# A nanobody against chloramphenicol acetyltransferase

The target is chloramphenicol acetyltransferase from an Acidobacteriota bacterium: MLTLSLARSLPPAPMCGKMQVMAYQRINLDTWPRRPHFDLFDKMAHPWLDICCSVDATSAWAICRTPNGPSFSAASLFLAIGAVNSVEQLRMRIRDNEVIVHDKVHVGSTILRDDETFGFGFITASEDFQVFAAAYAVEFDRIRIQKAELVDRDNDDVIHFSVVPWLSFTGIGHPRDRNSLYSVPKIVIGKCHLQESRWKIPVALSAHHGLVDGLHAARFFDHLQQRLDQAATLLAS

The starting binder is a 115-residue nanobody: QVQLQESGGGLVQAGGSLRLSCAASGSDFDLLFLTWYRQAPGKQREWVATMVDDSLKLYASSVEGRFTLSRDNAKNTVYLQMNSLKPEDTAVYYCNLETEDDDYWGQGTQVTVSS

Here is the predicted structure of the unmutated complex.
């Protein structure tokens, strides 16, 4: 078991028998068509599928640059987590001897501080952008302004996001340990840049290849592009 | 390097109309995100409208429904059609083109709406 030595999650308080702390379903491995693929990739030293695509963020970028427009970081995370939640395989997690599928996953994101350190924020996913943006603003203030201490998070109903606004990268790799968060996908959002009269951003997805194939990654990028194209509607809600 | 030139300003009665033009010239530019701002005396410069592309045009709430963006790519020109003008629309109107590295502004054109 690998945990951060300076941080500790408190267990949930005991609850009555109606409490479900995490809403998820177990995959029946005996009937799962991908069981042989899962077994193959889970044995590998580096079982990650890493894909970087350039997506057209022109509409979202323009909206965020208007006066009183939303934060581009908040908008990007909202649009991306919605695309994640629309792809079942990105909600799957490996837990010990089983695979589960969460009903919904949330945002775990780095937030940069003035001293060039970062904290780790948690923002509950929502289909309502105003609700999401308000929660993002609270986490941003807590981490950047109040400089809340780094808390070790061991819940796996998240995507680990990083925002790297200095690089229009073409690919990115991650160090990973085999711990309880082993199968949490990572998404990196890079620097918005002008290309062929469109504002593009690189988006990198890293996921466990036993859970996620190229088709599932392609669905994520397609759904993300659709949500980016609908920014005028989605960011108004 | 880009040069922007506004035209079409003038004096008009309340309820009237004007069409402003922003003509762009120079090399290696694109009309994407051509933005209109305005500045009344003693006030901060105010965003008016942004031409994102033919399918997405953004307007300040104070002008939505009255102002319309269009463009003529052959002339490298963006137009701001201003209808139902009000005295509070009186300002110098500027066009702006933002790239990753640079921020280009025109000289401005005066619009005066008499009551």
């Amino acid at each position: 078991m690998l945990t951060l030595s300076l941080a500790r999650s408190l267990p949930p308080a005991p609850m009555c028998g109606k409490m479900q702390v995490m809403a998820y379903q177990r995959i029946n491995l005996d009937t799962w068509p991908r069981r042989p693929h899962f077994d193959l990739f889970d044995k590998m030293a580096h079982p990650w599928l890493d894909i970087c695509c350039s997506v057209d963020a022109t509409s979202a970028w323009a909206i965020c640059r208007t006066p009183n427009g939303p934060s581009f970081s908040a908008a990007s995370l909202f649009l991306a987590i919605g695309a994640v939640n629309s792809v079942e395989q990105l909600r799957m997690r490996i837990r010990d001897n089983e695979v589960i599928v969460h009903d919904k996953v949330h945002v775990g994101s780095t937030i940069l501080r003035d001293d060039e350190t970062f904290g780790f924020g948690f923002i509950t996913a929502s289909e309502d952008f105003q609700v999401f943006a308000a929660a993002y603003a609270v986490e941003f203030d807590r981490i950047r302004i109040q400089k809340a201490e780094l808390v070790d998070r061991d819940n796996d109903d998240v995507i680990h996001f990083s925002v790297v606004p200095w690089l229009s990268f073409t690919g990115i790799g991650h160090p990973r340990d085999r711990n309880s968060l082993y199968s949490v996908p990572k998404i990196v959002i890079g620097k918005c840049h002008l290309q062929e009269s469109r504002w593009k951003i690189p988006v990198a997805l890293s996921a466990h290849h036993g859970l996620v194939d190229g088709l599932h990654a392609a669905r994520f990028f397609d759904h993300l592009q659709q949500r980016l194209d609908q920014a005028a509607t989605l960011l108004a809600s | 390097q880009v040069q922007l030139q506004e035209s079409g300003g003038g004096l008009v009665q309340a309820g009237g109309s004007l069409r402003l033009s922003c003509a762009a010239s120079g090399s290696d530019f694109d009309l994407l995100f051509l933005t209109w701002y305005r500045q009344a005396p003693g006030k901060q410069r105010e965003w008016v409208a942004t031409m994102v592309d033919d399918s997405l045009k953004l307007y300040a709430s104070s002008v939505e429904g009255r102002f319309t963006l269009s463009r003529d790519n052959a002339k490298n020109t963006v137009y701001l059609q201003m209808n139902s003008l009000k005295p509070e629309d009186t300002a110098v109107y500027y066009c702006n083109l933002e790239t990753e590295d640079d921020d280009y502004w025109g000289q401005g054109t005066q619009v005066t709406v008499s009551s």

The site includes the target's helical residues T58, S59, W61, A62, I63, R65 and A232, strand residues H193, L194, R198 and W199, and loop residues such as T66, P67, E196 and S197. Numbering runs sequentially along each chain, without an antibody scheme.

All structures and outcomes are computed, and none is confirmed by experiment. Each variant is built from the incumbent, the best design so far, and compared with it.

## CDR1 and CDR3

Q: What does F29S do in the binder's CDR1?

A: It is predicted to weaken binding. Neither side chain makes steady contact with the target, but the binder's L32 loses touch with target T58. The phenylalanine may help shape the loop.

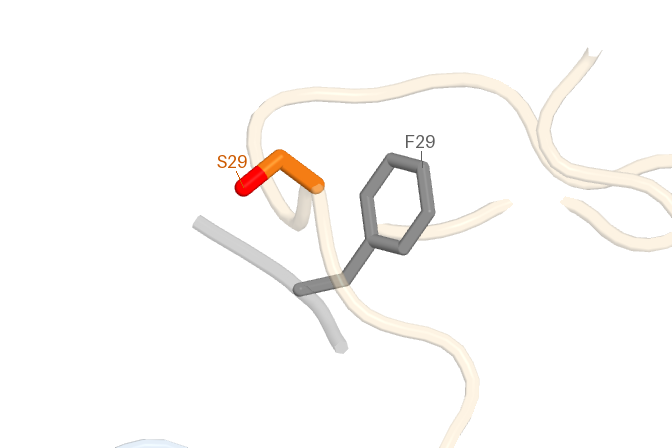
F29S has no target residue near enough to draw; close-ups show old side chains in gray, new ones in orange and target residues in blue. In every panel, a dashed line is a polar contact in that particular model; the text goes by what most predictions agree on, which may be fewer bonds.

Q: What about E98P with T99G in CDR3?

A: The pair is predicted to impair binding severely. In the incumbent, E98 forms a salt bridge with target R65, and T99 grazes target W199. The variant cannot be placed reliably, and neither mutation can be singled out.

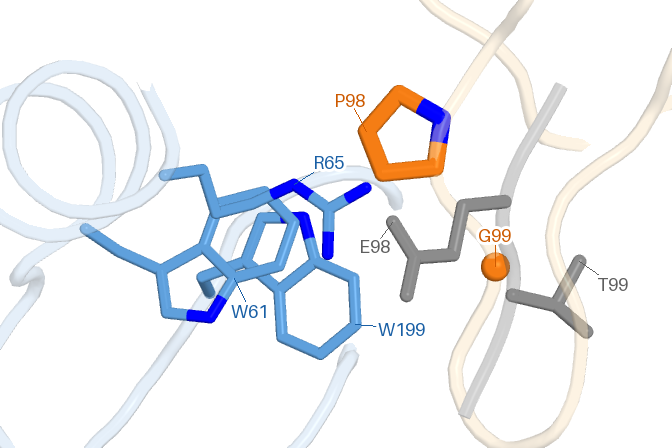
E98P and T99G with target W61, R65 and W199.

## CDR2 and its surroundings

Q: How does L58S fare?

A: It is predicted to weaken binding greatly. The binder's L58 rests against A62 and I63 on the target helix. With serine there is no dependable pose, plausibly because a small polar group cannot cover this hydrophobic patch.

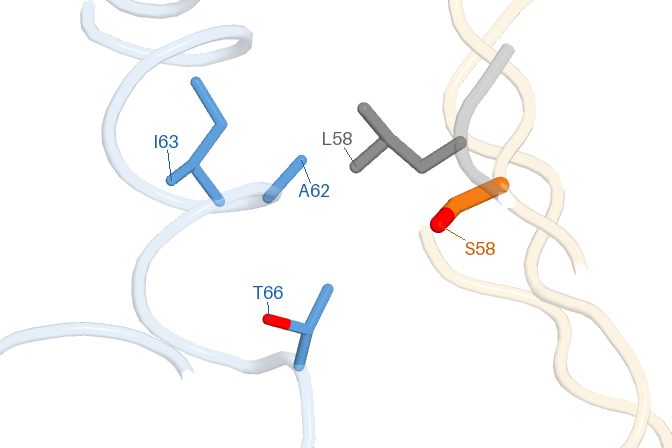
L58S with target A62, I63 and T66.

Q: And L58Y, at the same position?

A: Tyrosine is also predicted to impair binding badly, leaving the pose uncertain. With both a smaller and a larger replacement faring poorly, target A62 and I63 seem to suit leucine's size and nonpolar character.

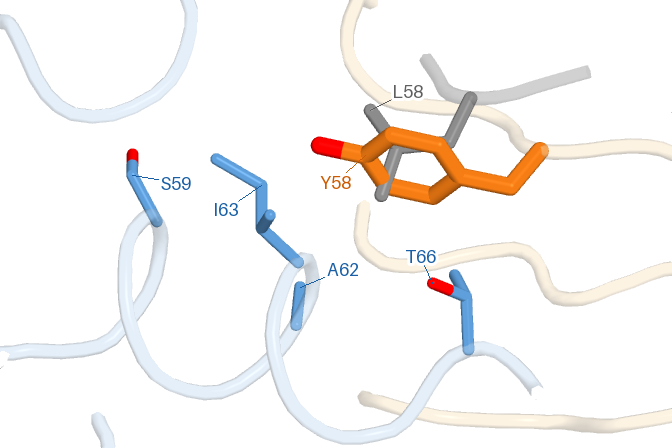
L58Y with target S59, A62, I63 and T66.

Q: What follows from D53I?

A: Binding is predicted to weaken sharply. The binder's D53 forms a salt bridge with target R198, which isoleucine cannot do. No reliable pose emerges, suggesting that the charge pair helps anchor CDR2.

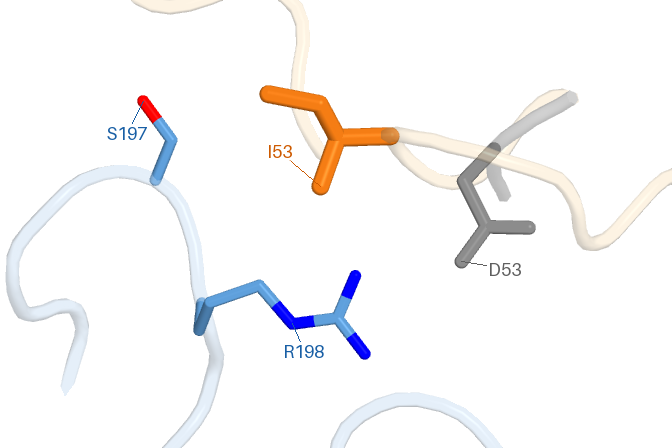
D53I beside target S197 and R198.

Q: How does L56F in CDR2 work with E100D in CDR3?

A: Together they are predicted to impair binding. F56 keeps leucine's contact with target S59 and adds I63 and A232. D100 retains glutamate's contacts with target H193 and L194, including the hydrogen bond to the L194 backbone, but loses W199. The binder's L32 also leaves target T58. Aspartate's shorter reach may matter, though the two effects cannot be separated.

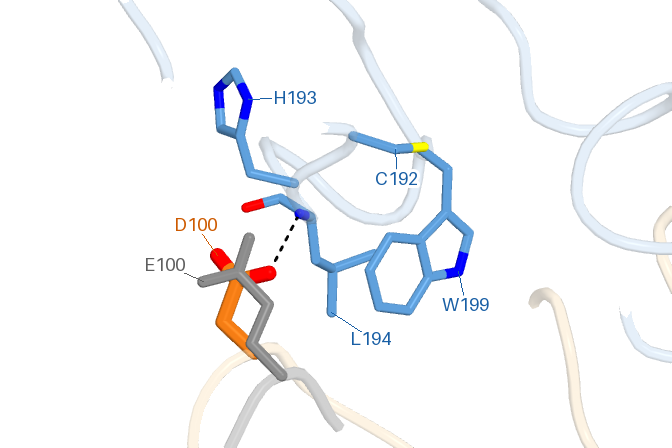
E100D with target C192, H193, L194 and W199.

## Around target W61, R65 and W199

Q: What is the effect of E98N?

A: This mutation is predicted to weaken binding. The salt bridge to target R65 becomes a neutral hydrogen bond, and the binder's L32 loses target T58. R65 may prefer a charged partner.

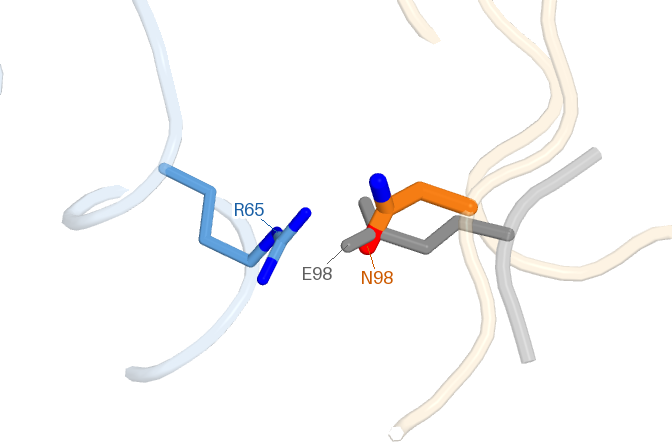
E98N beside target R65.

Q: What does E100Y do?

A: It is predicted to impair binding heavily, and its pose is unresolved. The binder's E100 lies along target H193, L194 and W199 while hydrogen bonding to the L194 backbone. A bulky ring probably cannot reproduce that fit.

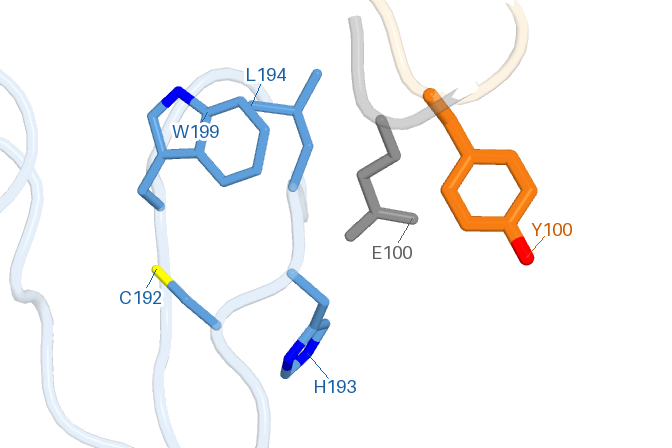
E100Y, laid onto the incumbent's pose, with target C192, H193, L194 and W199.

Q: What happens with F33A in CDR1 plus E98P?

A: The pair is predicted to strengthen binding and becomes the incumbent. F33 touches target T58, W61, A62 and W199, whereas A33 keeps only W61. P98 gives up the salt bridge and also meets W61, while the binder's D103 takes over pairing with target R65. The binder's L32 loses target S197.

Removing the ring may let the loops settle differently around W61, with R65 still given an acidic partner. Neither mutation earns the credit alone, and proline's earlier showing beside T99G suggests that context matters.

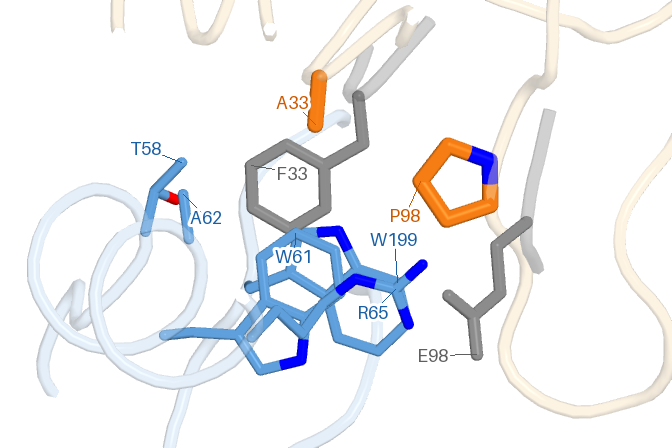
F33A and E98P with target T58, W61, A62, R65 and W199.

Q: How does E100W fare on this incumbent?

A: It is predicted to weaken binding substantially. Tryptophan keeps target W199 and reaches W61, F72 and C192, but abandons H193, L194 and the backbone hydrogen bond. The binder's T99 gains target W199, while its L56 and L58 lose target S59 and A62, respectively. The ring appears to disturb CDR2's seating.

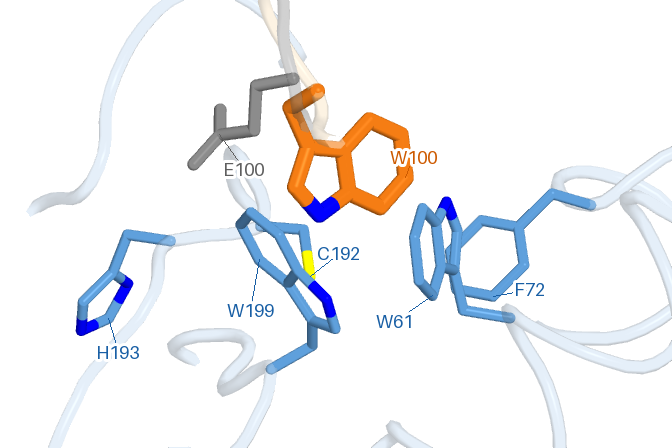
E100W with target W61, F72, C192, H193 and W199.

## The target helix and the S197 loop

Q: What comes of L56S?

A: Binding is predicted to weaken markedly. The binder's L56 leans on target S59 and A232, while serine only brushes A232. Although P98 gains target R65, binder D30 loses its hydrogen bond to target S197, L32 loses target W199, and D53 loses its salt bridge with target R198. Leucine may brace the wider interface.

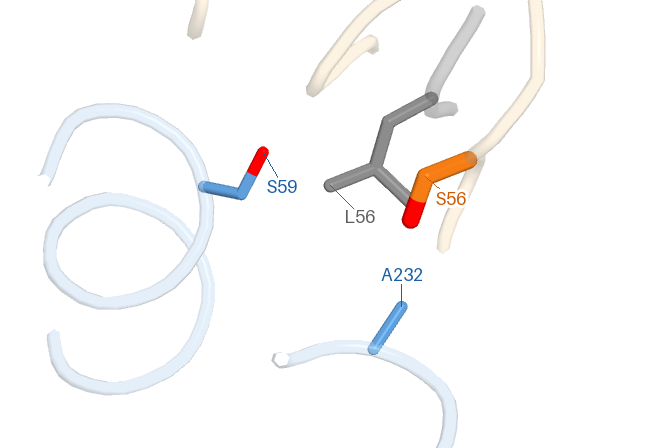
L56S with target S59 and A232.

Q: What does D30T do in CDR1?

A: It is predicted to leave binding about the same, so the incumbent stays. Threonine still touches target S197 but lacks aspartate's hydrogen bond, and the binder's L58 loses target A62. That hydrogen bond seems dispensable.

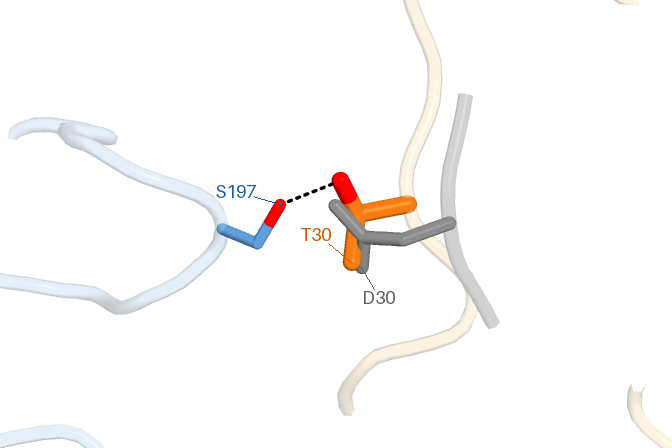
D30T beside target S197.

Q: What about P98I in CDR3?

A: Isoleucine is predicted to impair binding severely. It keeps proline's contact with target W61 and adds R65, but the binder's D103 loses its salt bridge to R65. As with E98N, the arginine is left without its acidic partner, which may explain both results.

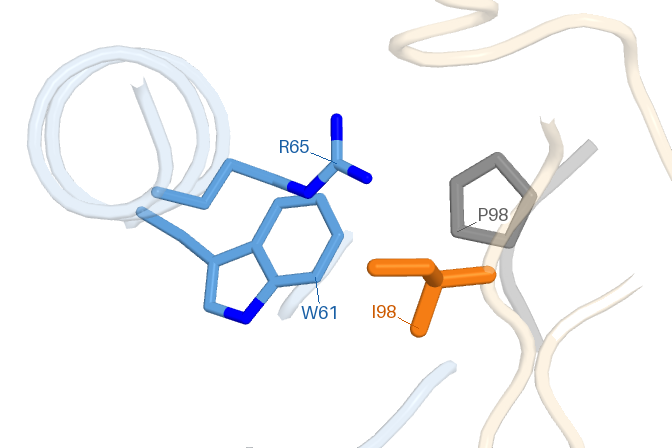
P98I with target W61 and R65.

Q: How does V52I fare in CDR2?

A: It is predicted to weaken binding greatly. The binder's V52 sits against target A62, and the variant has no trustworthy pose. There may be too little room for even one more carbon.

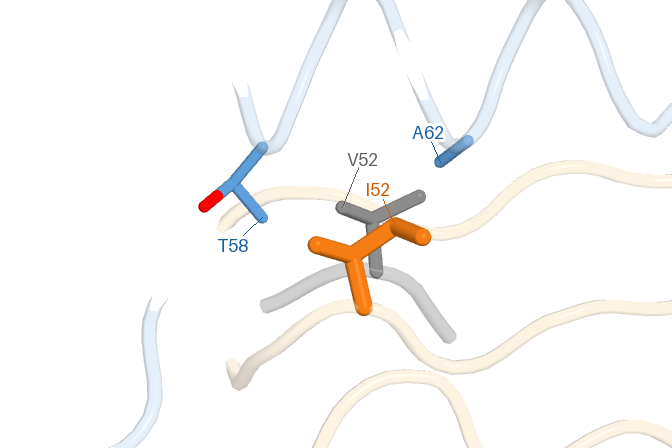
V52I with target T58 and A62.

Q: And V52I combined with E100I?

A: This variant is likewise predicted to impair binding badly. I52 spreads over target T58, S59, A62 and I63. I100 keeps target W199 but trades H193, L194 and the backbone hydrogen bond for W61 and C192. Binder A33, L56 and L58 lose target W61, S59 and A62, respectively. V52I alone already fares poorly, so E100I's share is unclear.

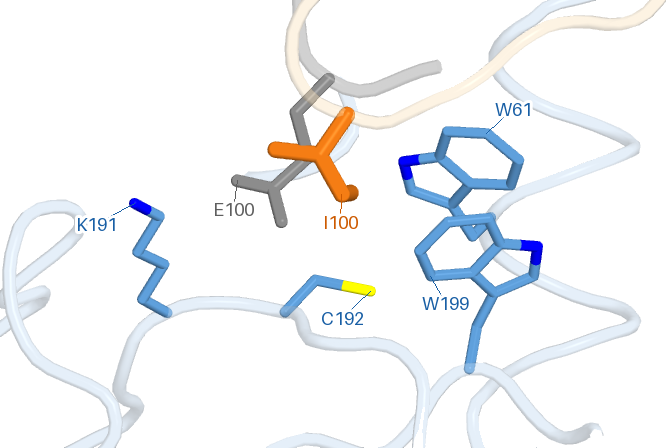
E100I with target W61, K191, C192 and W199.

Q: What is the effect of L32T in CDR1?

A: Threonine is predicted to improve binding and is carried forward. The binder's L32 touches target T58, R198 and W199. T32 instead hydrogen bonds to the backbone of target S197, while the binder's D30 loses its own hydrogen bond to that residue. A small polar side chain may suit this loop's backbone better.

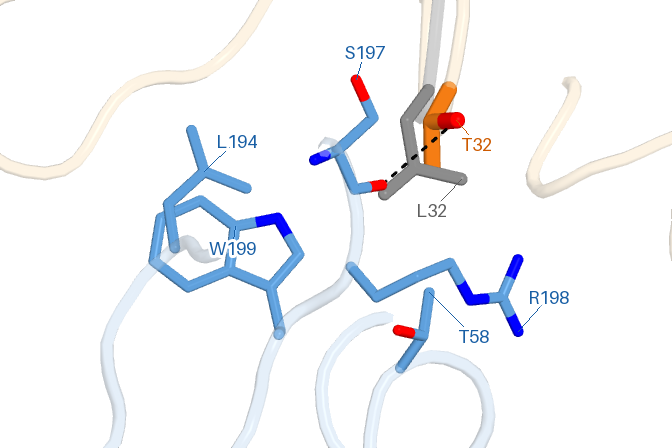
L32T with target T58, L194, S197, R198 and W199.

Q: What does D30L do alongside T32?

A: It is predicted to strengthen binding and joins the incumbent. Where D30 simply touches target S197, L30 hydrogen bonds to it through the binder's backbone. The binder's F29 now meets target E196, and T32 adds contact with target R198 and a hydrogen bond from its own backbone to S197. The gain seems to come from how CDR1 settles, more than from leucine's own contacts.

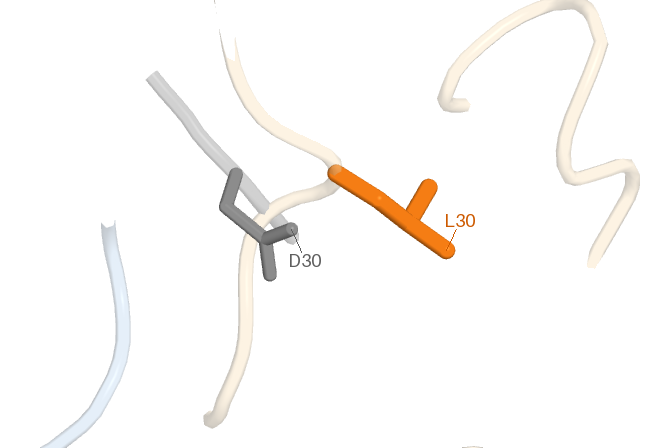
D30L, with no target residue close enough to draw.

## What the target wants

The best design carries D30L, L32T, F33A and E98P, and is predicted to bind far more strongly than the start, with a confidently modelled interface.

Its sequence is: QVQLQESGGGLVQAGGSLRLSCAASGSDFLLTALTWYRQAPGKQREWVATMVDDSLKLYASSVEGRFTLSRDNAKNTVYLQMNSLKPEDTAVYYCNLPTEDDDYWGQGTQVTVSS

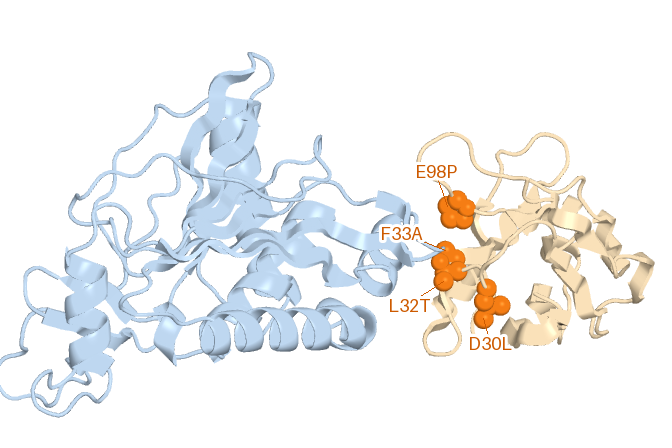
The final complex, with the target pale blue, the binder pale orange and side chains changed from the start as orange spheres.

Against the target helix, the predictions favor closely fitted aliphatic side chains at binder V52, L56 and L58. Framework W47, never varied, covers target T66 and P67. Binder A33 and P98 are favored as a pair beside target W61.

They also favor acidic partners for both target arginines, binder D53 for R198 and D103 for R65, and glutamate at binder position 100 to reach the target's L194 backbone. In CDR1, the preferred F29, L30 and T32 lie along target E196 to R198, held by hydrogen bonds involving backbone atoms.

The changes to avoid, by these predictions, are serine at binder positions 29, 56 or 58, extra bulk at 52 or 58, aromatic rings at 100, and anything that strips either target arginine of its salt bridge.